Antibody variants against a bacterial four-helix bundle protein

The surface this antibody Fv covers on its target, a bacterial four-helix bundle protein, combines a hydrophobic patch on the helices with charged residues in and around a loop. All structures and outcomes here are computed predictions, judged at the interface, and none is a measurement.

Target sequence: MKTQHPDLAAGGWGRFSLAEQLGNVGSEVSRALHWKNRDPRLFERAMIRALELLDLSIQDPRWRRRLKELARARELLCDAWLGGKEYRTELEDINRYFFNFALAARK

Starting antibody: VH: EVQLVQSGAEVKKPGASVKVSCKASGYTFTDHGIHWVRQAPGQGLEWIGGIYPRYSASVYRRKFQGRVTMTADTSTSTVYMELSSLRSEDTAVYYCARLSDENDNDVWGQGTLVTVSS VL: DVQVTQSPSSLSASVGDRVTITCRSSQSLRISSGSNALSWYLHKPGKAPQLLIYEASKLASGVPDRFSGSGSGTDFTLTISSLQPEDFATYYCMQTFSRPWTFGQGTKVEIK

The two are predicted to dock like this:
Amino acid sequence: MKTQHPDLAAGGWGRFSLAEQLGNVGSEVSRALHWKNRDPRLFERAMIRALELLDLSIQDPRWRRRLKELARARELLCDAWLGGKEYRTELEDINRYFFNFALAARK
Amino acid sequence: EVQLVQSGAEVKKPGASVKVSCKASGYTFTDHGIHWVRQAPGQGLEWIGGIYPRYSASVYRRKFQGRVTMTADTSTSTVYMELSSLRSEDTAVYYCARLSDENDNDVWGQGTLVTVSS
Amino acid sequence: DVQVTQSPSSLSASVGDRVTITCRSSQSLRISSGSNALSWYLHKPGKAPQLLIYEASKLASGVPDRFSGSGSGTDFTLTISSLQPEDFATYYCMQTFSRPWTFGQGTKVEIK
Repeated sequence: MKTQHPDLAAGGWGRFSLAEQLGNVGSEVSRALHWKNRDPRLFERAMIRALELLDLSIQDPRWRRRLKELARARELLCDAWLGGKEYRTELEDINRYFFNFALAARK
Repeated sequence: EVQLVQSGAEVKKPGASVKVSCKASGYTFTDHGIHWVRQAPGQGLEWIGGIYPRYSASVYRRKFQGRVTMTADTSTSTVYMELSSLRSEDTAVYYCARLSDENDNDVWGQGTLVTVSS
Repeated sequence: DVQVTQSPSSLSASVGDRVTITCRSSQSLRISSGSNALSWYLHKPGKAPQLLIYEASKLASGVPDRFSGSGSGTDFTLTISSLQPEDFATYYCMQTFSRPWTFGQGTKVEIK
């Protein structure tokens, strides 16, 4: 699958705060929740977009002290996308995790 | 021309591990996932799992969880599937296959026979 | 898990015959676009499987138009309009609606 956010990958992402970056990731997770069990292609597309955005945040040097938390969020996204354990996914819990992470980043 | 070329046949004893390679050419390696499918003698096709090299993400069918590991080397455009704790029922031809944008297996490797016997 | 079941398990046919194979899914494979997440493969001993049909009815690249797919929801059919010598093989349907991806049991098409 080709990259889904070429303009943001070209440098626009760095202008956002962490809360704004995670808000965008959370928006894609919410879209994935909508398509889950309805359209597997749209579900995958939304999960891939979320993962790509999160990877841009992981590469953002401003958040180097938050890398453990961002890497944990990445692990949860991959598990929800691919069901790396038992194909069980708790996208609602992932939304809660991003909300808590974004709330913490404001402080 | 899109091609997937697999490593050669293997003979293993129960309890050993096997690592099968799948070298991709003719396309942008990170644009497509690679799935693994096997066929045991006299049986149908069975999906094992897959790997998405761009995202360093893999998925395994539940029955293989804990025994299978898939990795990718983007510098050589090669995917590896390692299956551990081999049993005689793991005797099969193992195929790698590229996923199309529609999530179908559009290009297949030639297959690798893995034989597990005492 | 989504199960797909083929019928028949085997059949005998002559060159030139019309052949139909059915695939039934334990749940609907219809997606939001209106297409269906079902594909058909051809497999010969000693060779790799070959994709024939994707999205239930779309012909894969390089596949002759004597192959066609139809159906929606839970019931699908592969048709070979005029069987050729190279078509004697085992045919599989596969669903890609929900992981794990699952294949049908296969239908062996043999020379009469």

Numbering is sequential along each chain, not by an antibody scheme. Antibody residues are marked VH or VL, and unmarked residues belong to the target. Each variant is compared with the parent sequence, meaning the best design up to that point.

Is binding lost with VH Y52E? Prediction: Yes, it declines sharply. In the parent sequence, VH Tyr52 of CDR-H2 rests against the target's Trp81 and Leu82. With glutamate, the antibody cannot be placed reliably. A charged carboxylate is probably a poor substitute for a ring beside these hydrophobic side chains, and tyrosine stays.

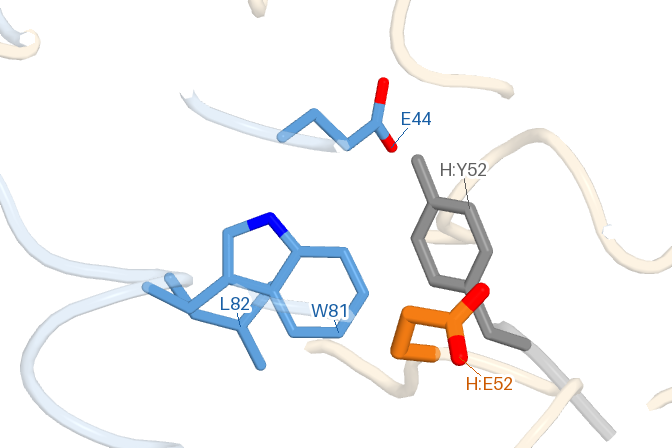
VH Y52E near Glu44, Trp81 and Leu82, with the old side chain gray, the new one orange and target residues blue. The close-ups each come from a single predicted structure, whose polar contacts are dashed; some don't hold up in repeat predictions, and the text doesn't count them.

How does VH Y52L + VL F97Q change affinity for the target? Prediction: It probably lowers it greatly. Two rings go at once: VH Tyr52 on the hydrophobic patch, and VL Phe97 of CDR-L3 on Pro40. The modelled complex is too uncertain to show new contacts, and the blame cannot be divided. Neither edit is kept.

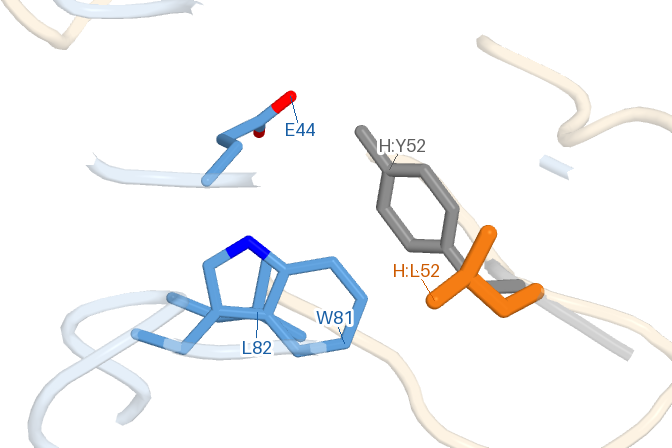
VH Y52L laid onto the parent sequence's pose, with target Glu44, Trp81 and Leu82.

Is the VH Y52M variant worse at binding than the parent sequence? Prediction: Yes, far worse. Again no dependable binding arrangement emerges. Methionine is hydrophobic but flexible, which suggests that hydrophobicity alone cannot replace a flat ring against Trp81 and Leu82. The edit is dropped.

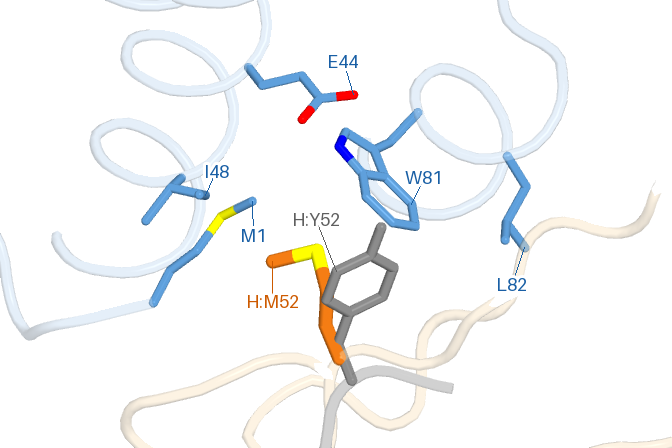
VH Y52M with target Ile48, Trp81 and Leu82.

Should VH G33F go into the affinity-maturation round? Prediction: Yes; it seems to boost binding. VH Gly33 in CDR-H1 has no consistent contact with the target, whereas phenylalanine lies against Trp81 and Leu82, plausibly filling empty space over the patch.

The antibody also shifts. VH Asp101 gains contact with Arg41, and VH Tyr55 leans on Arg74 but loses its hydrogen bond to Glu52. VH Tyr52 leaves Leu82, and VH Arg54 loses its hydrogen bond to the Met1 backbone. The gains apparently outweigh these losses, and the variant becomes the parent sequence.

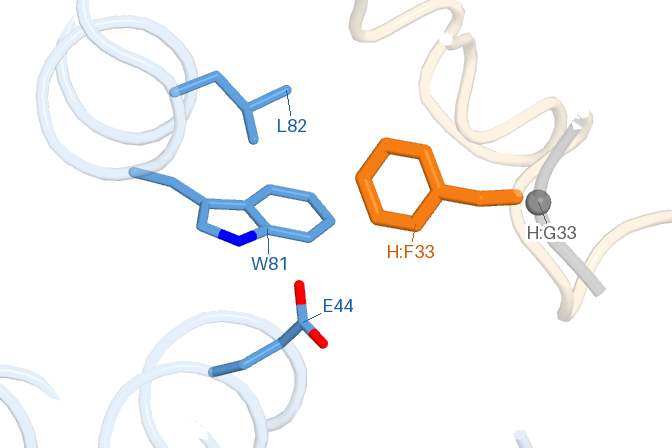
VH G33F with target Glu44, Trp81 and Leu82.

Suppose VH H32Y + VH Y52H were present. Would the antibody become a poorer binder? Prediction: No, about as good as before. VH Tyr32 in CDR-H1 only grazes Met1 and Lys2, where histidine has no lasting contact. VH His52 gives up tyrosine's contact with Ile48 but keeps Trp81. Another flat ring may therefore serve here, at least with VH Phe33 and VH Tyr32 present. The parent sequence stands.

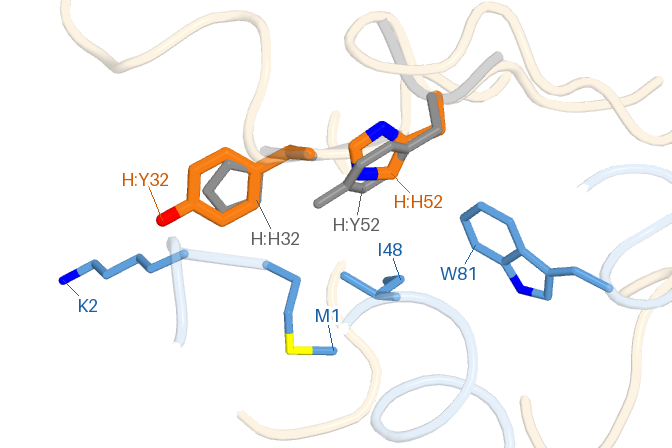
VH H32Y + VH Y52H with target Met1, Lys2, Ile48 and Trp81.

Is binding lost with VH E102R? Prediction: Yes, binding declines. VH Glu102 in CDR-H3 lies along Arg41 and forms a salt bridge with Arg45. Arginine loses the bridge and scarcely reaches Arg41, and neighbouring VH Asp101 loses its own salt bridge to Arg41. A positive charge seems ill suited beside two target arginines, so glutamate remains.

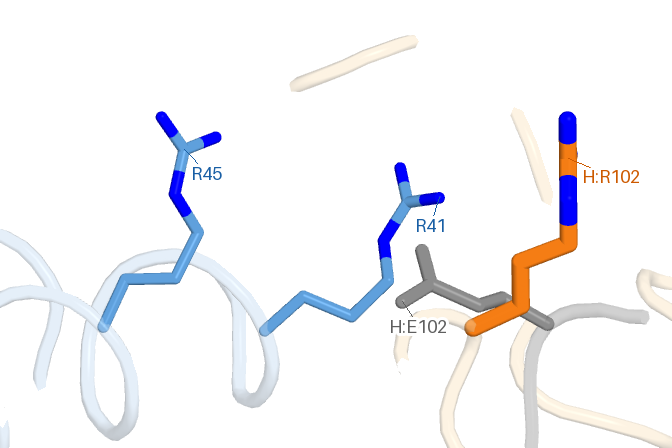
VH E102R with target Arg41 and Arg45.

How does VH E102S change affinity for the target? Prediction: It probably lowers it. Serine also forfeits the Arg45 bridge and only brushes Arg41, while VH Asp101 loses its hold on Arg41. Because serine is neutral, repulsion alone cannot explain both results: the glutamate itself appears to contribute, and it is retained.

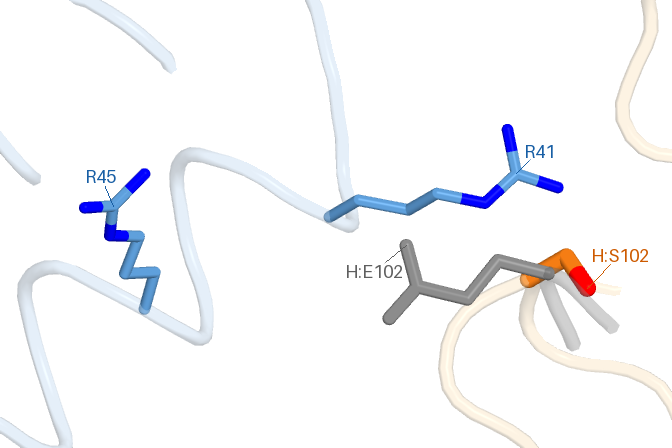
VH E102S with target Arg41 and Arg45.

Is the VH F33D variant worse at binding than the parent sequence? Prediction: Yes, much worse. The ring covering Trp81 and Leu82 gives way to a short, charged side chain, and no trustworthy pose results. Lost packing and the cost of burying a carboxylate are likely reasons. Phenylalanine stays.

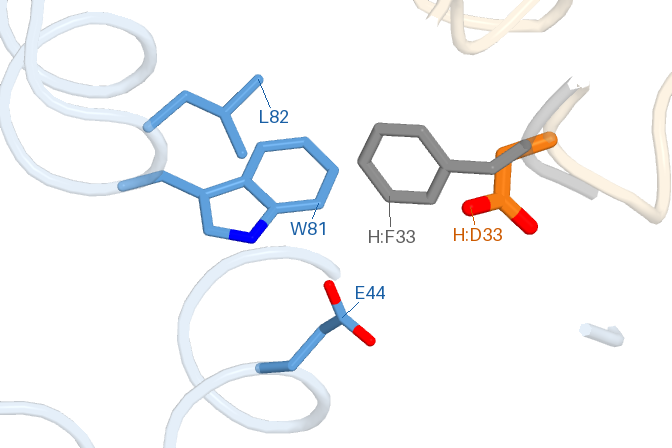
VH F33D laid onto the parent sequence's pose, with target Glu44, Trp81 and Leu82.

Should VH D101Y go into the affinity-maturation round? Prediction: It is optional; binding seems unaffected. VH Asp101 in CDR-H3 engages Arg41 through packing, a salt bridge and a backbone hydrogen bond, while tyrosine only skims Arg41 and Glu44. The contacts do not explain why this costs so little. The edit is not carried forward.

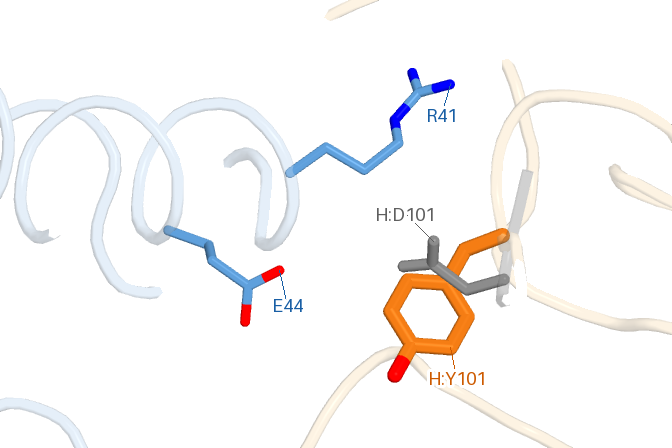
VH D101Y with target Arg41 and Glu44.

Suppose VH D101M + VL S33D were present. Would the antibody become a poorer binder? Prediction: No, a better one. VH Met101 trades aspartate's polar bonds to Arg41 for packing across Pro40, Arg41 and Glu44. In CDR-L1, VL Ser33 hardly meets Asp39, but VL Asp33 forms a salt bridge with Arg41. VH Phe33 also gains contact with Glu44, and VL Ser32 with Trp35.

VL seems to take over a charge pairing while VH adds buried surface, though neither edit can be credited alone. Both enter the parent sequence.

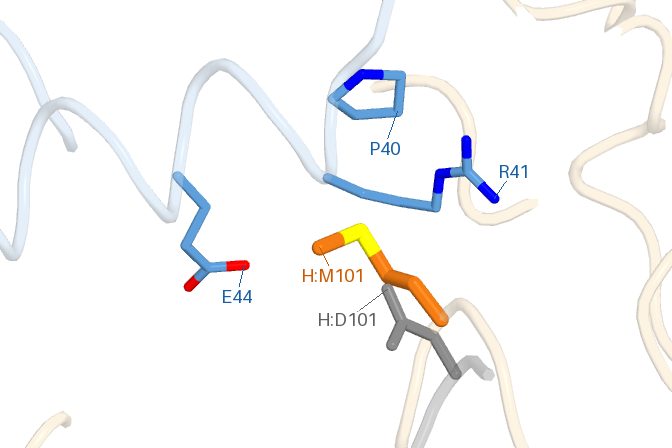
VH D101M with target Pro40, Arg41 and Glu44.

Is binding lost with VH Y55W? Prediction: No, it is gained. VH Tyr55 in CDR-H2 sits against Leu51, Asp55, Arg74 and Cys78, with a hydrogen bond to target Asp55. Tryptophan leaves Arg74, keeps the rest and adds Ile48, Glu52 and Trp81. Its larger ring system probably covers the helical surface more fully while still donating a hydrogen bond. This variant becomes the parent sequence.

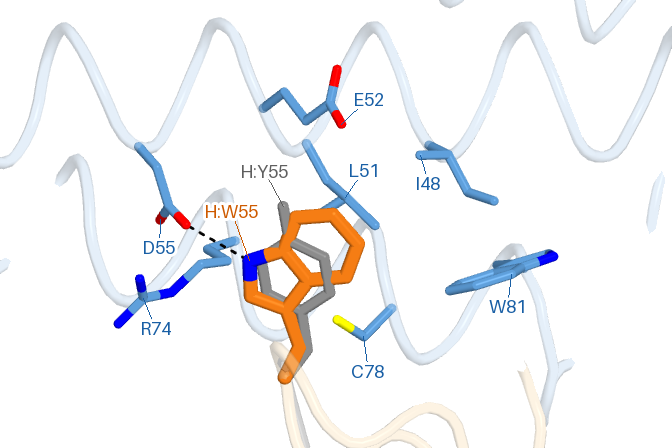
VH Y55W with target Ile48, Leu51, Glu52, Asp55, Arg74, Cys78 and Trp81.

How does VH S58T change affinity for the target? Prediction: It probably leaves it unchanged. VH Ser58 in CDR-H2 makes only glancing contact with Leu82, and threonine does the same with Leu82 and Gly84. The added methyl group presumably buries little, and the edit is not adopted.

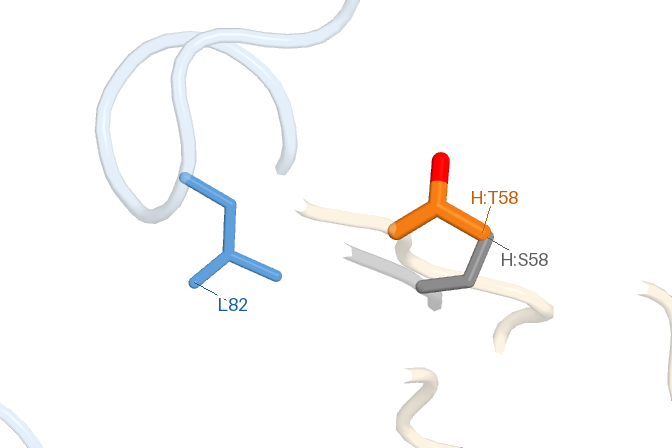
VH S58T with target Leu82.

Is the VH M101D + VL W101Y variant worse at binding than the parent sequence? Prediction: Yes, worse. The restored VH aspartate finds no stable contact to replace methionine's packing on Pro40, Arg41 and Glu44, and VH Glu102 slips off Arg41. VL position 101 in CDR-L3 has no steady target contact with either residue. Losing methionine is the more visible explanation, but an indirect effect of the VL edit is possible. Neither is kept.

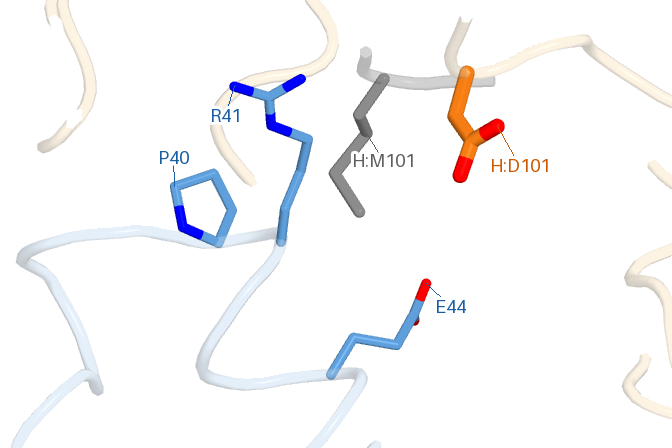
VH M101D with target Pro40, Arg41 and Glu44.

Should VH F33D + VL F97I go into the affinity-maturation round? Prediction: No; it seems to undermine binding severely. VH Asp33 loses the ring's contacts with Glu44, Trp81 and Leu82 and puts a negative charge close to Glu44. Nearby contacts rearrange, with VH Tyr52 leaving Ile48 for Glu44 and Leu82. VL Ile97 still meets Pro40, as phenylalanine does. Since VH F33D alone also fares very poorly, it is the likelier cause. The parent sequence is unchanged.

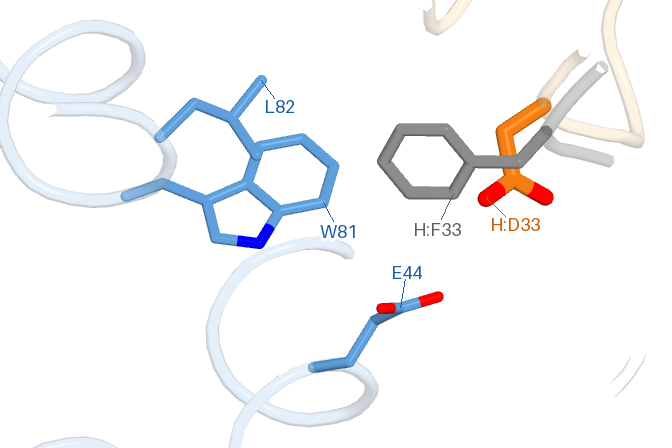
VH F33D with target Glu44, Trp81 and Leu82.

Suppose VL R99K were present. Would the antibody become a poorer binder? Prediction: No, about as good as before. Arginine and lysine at this CDR-L3 position both form a salt bridge with Glu44, suggesting that the positive charge matters more than the group carrying it. Arginine stays.

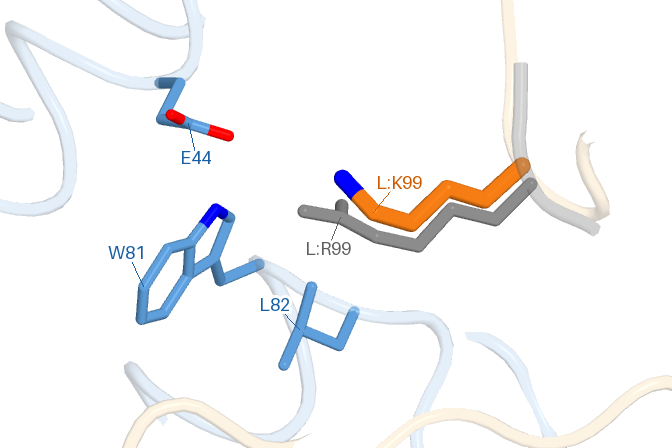
VL R99K with target Glu44, Trp81 and Leu82.

Is binding lost with VH M101Y + VL S32W? Prediction: Yes, binding declines. VH Tyr101 only grazes Glu44, in place of methionine's broad packing. VL Ser32 in CDR-L1 touches Trp35 and holds Asp39 through side-chain and backbone hydrogen bonds, whereas tryptophan retains only Trp35. Both bulky replacements seem to fit less closely, and either could be responsible. Neither is carried forward.

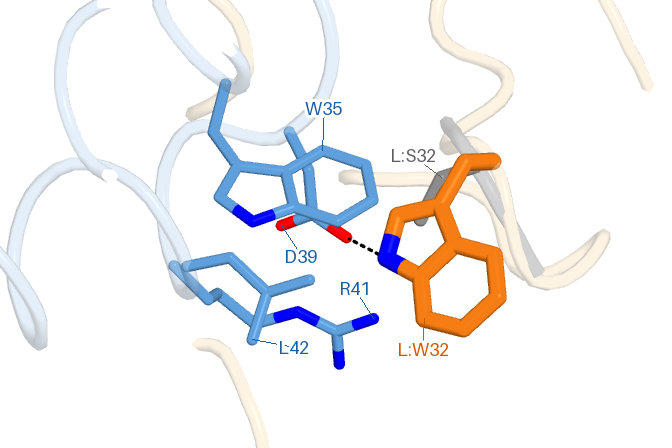
VL S32W with target Trp35, Asp39, Arg41 and Leu42.

How does VH V59I change affinity for the target? Prediction: It probably leaves it unchanged. Valine and isoleucine at this CDR-H2 position both rest on Leu82. Elsewhere, VL gains contacts with Asn37 and Arg38 but loses a backbone hydrogen bond to Asp39, while VH loses some packing on Glu44 and Cys78. These changes may cancel, and valine remains.

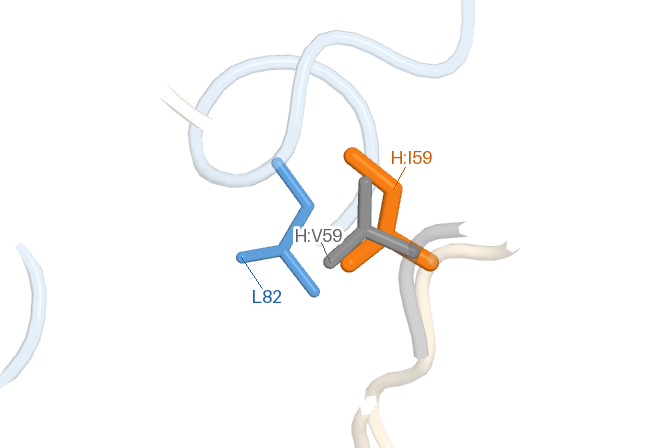
VH V59I with target Leu82.

The best design overall carries VH G33F + VH Y55W + VH D101M + VL S33D. It is predicted to bind far better than the starting antibody, and its interface is modelled with confidence.

Final antibody: VH: EVQLVQSGAEVKKPGASVKVSCKASGYTFTDHFIHWVRQAPGQGLEWIGGIYPRWSASVYRRKFQGRVTMTADTSTSTVYMELSSLRSEDTAVYYCARLSMENDNDVWGQGTLVTVSS VL: DVQVTQSPSSLSASVGDRVTITCRSSQSLRISDGSNALSWYLHKPGKAPQLLIYEASKLASGVPDRFSGSGSGTDFTLTISSLQPEDFATYYCMQTFSRPWTFGQGTKVEIK

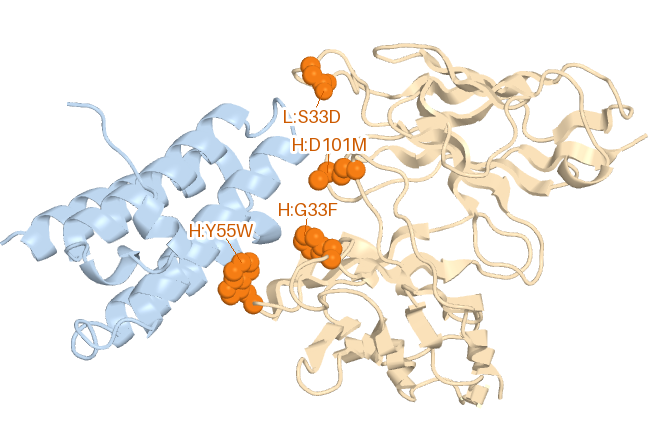
The whole final complex, with the target pale blue, the antibody pale orange and side chains that differ from the start as orange spheres.

On the target's hydrophobic patch, the predictions favor aromatic rings: VH Phe33 over Trp81 and Leu82, VH Tyr52 against Ile48 and Trp81, and VH Trp55 spreading across Ile48, Leu51, Cys78 and Trp81 while hydrogen-bonding to Asp55. Histidine may also serve at VH 52. Nearby, conservative edits at VH 58 and VH 59 make little computed difference.

Around the charged region, they favor complementary partners: VH Glu102 for Arg45, VL Asp33 and VL Glu55 for Arg41, and arginine or lysine at VL 99 for Glu44. VH Met101, favored together with VL Asp33, adds flexible packing. Small, polar VL Ser32 bonds to Asp39 and VL Phe97 covers Pro40, though no variant isolates either role.

The predictions argue against acidic side chains at VH 33 or VH 52, against replacing the VH 52 ring with a non-aromatic chain, and against removing the negative charge at VH 102. They also disfavor placing bulky rings at VH 101 and VL 32 together.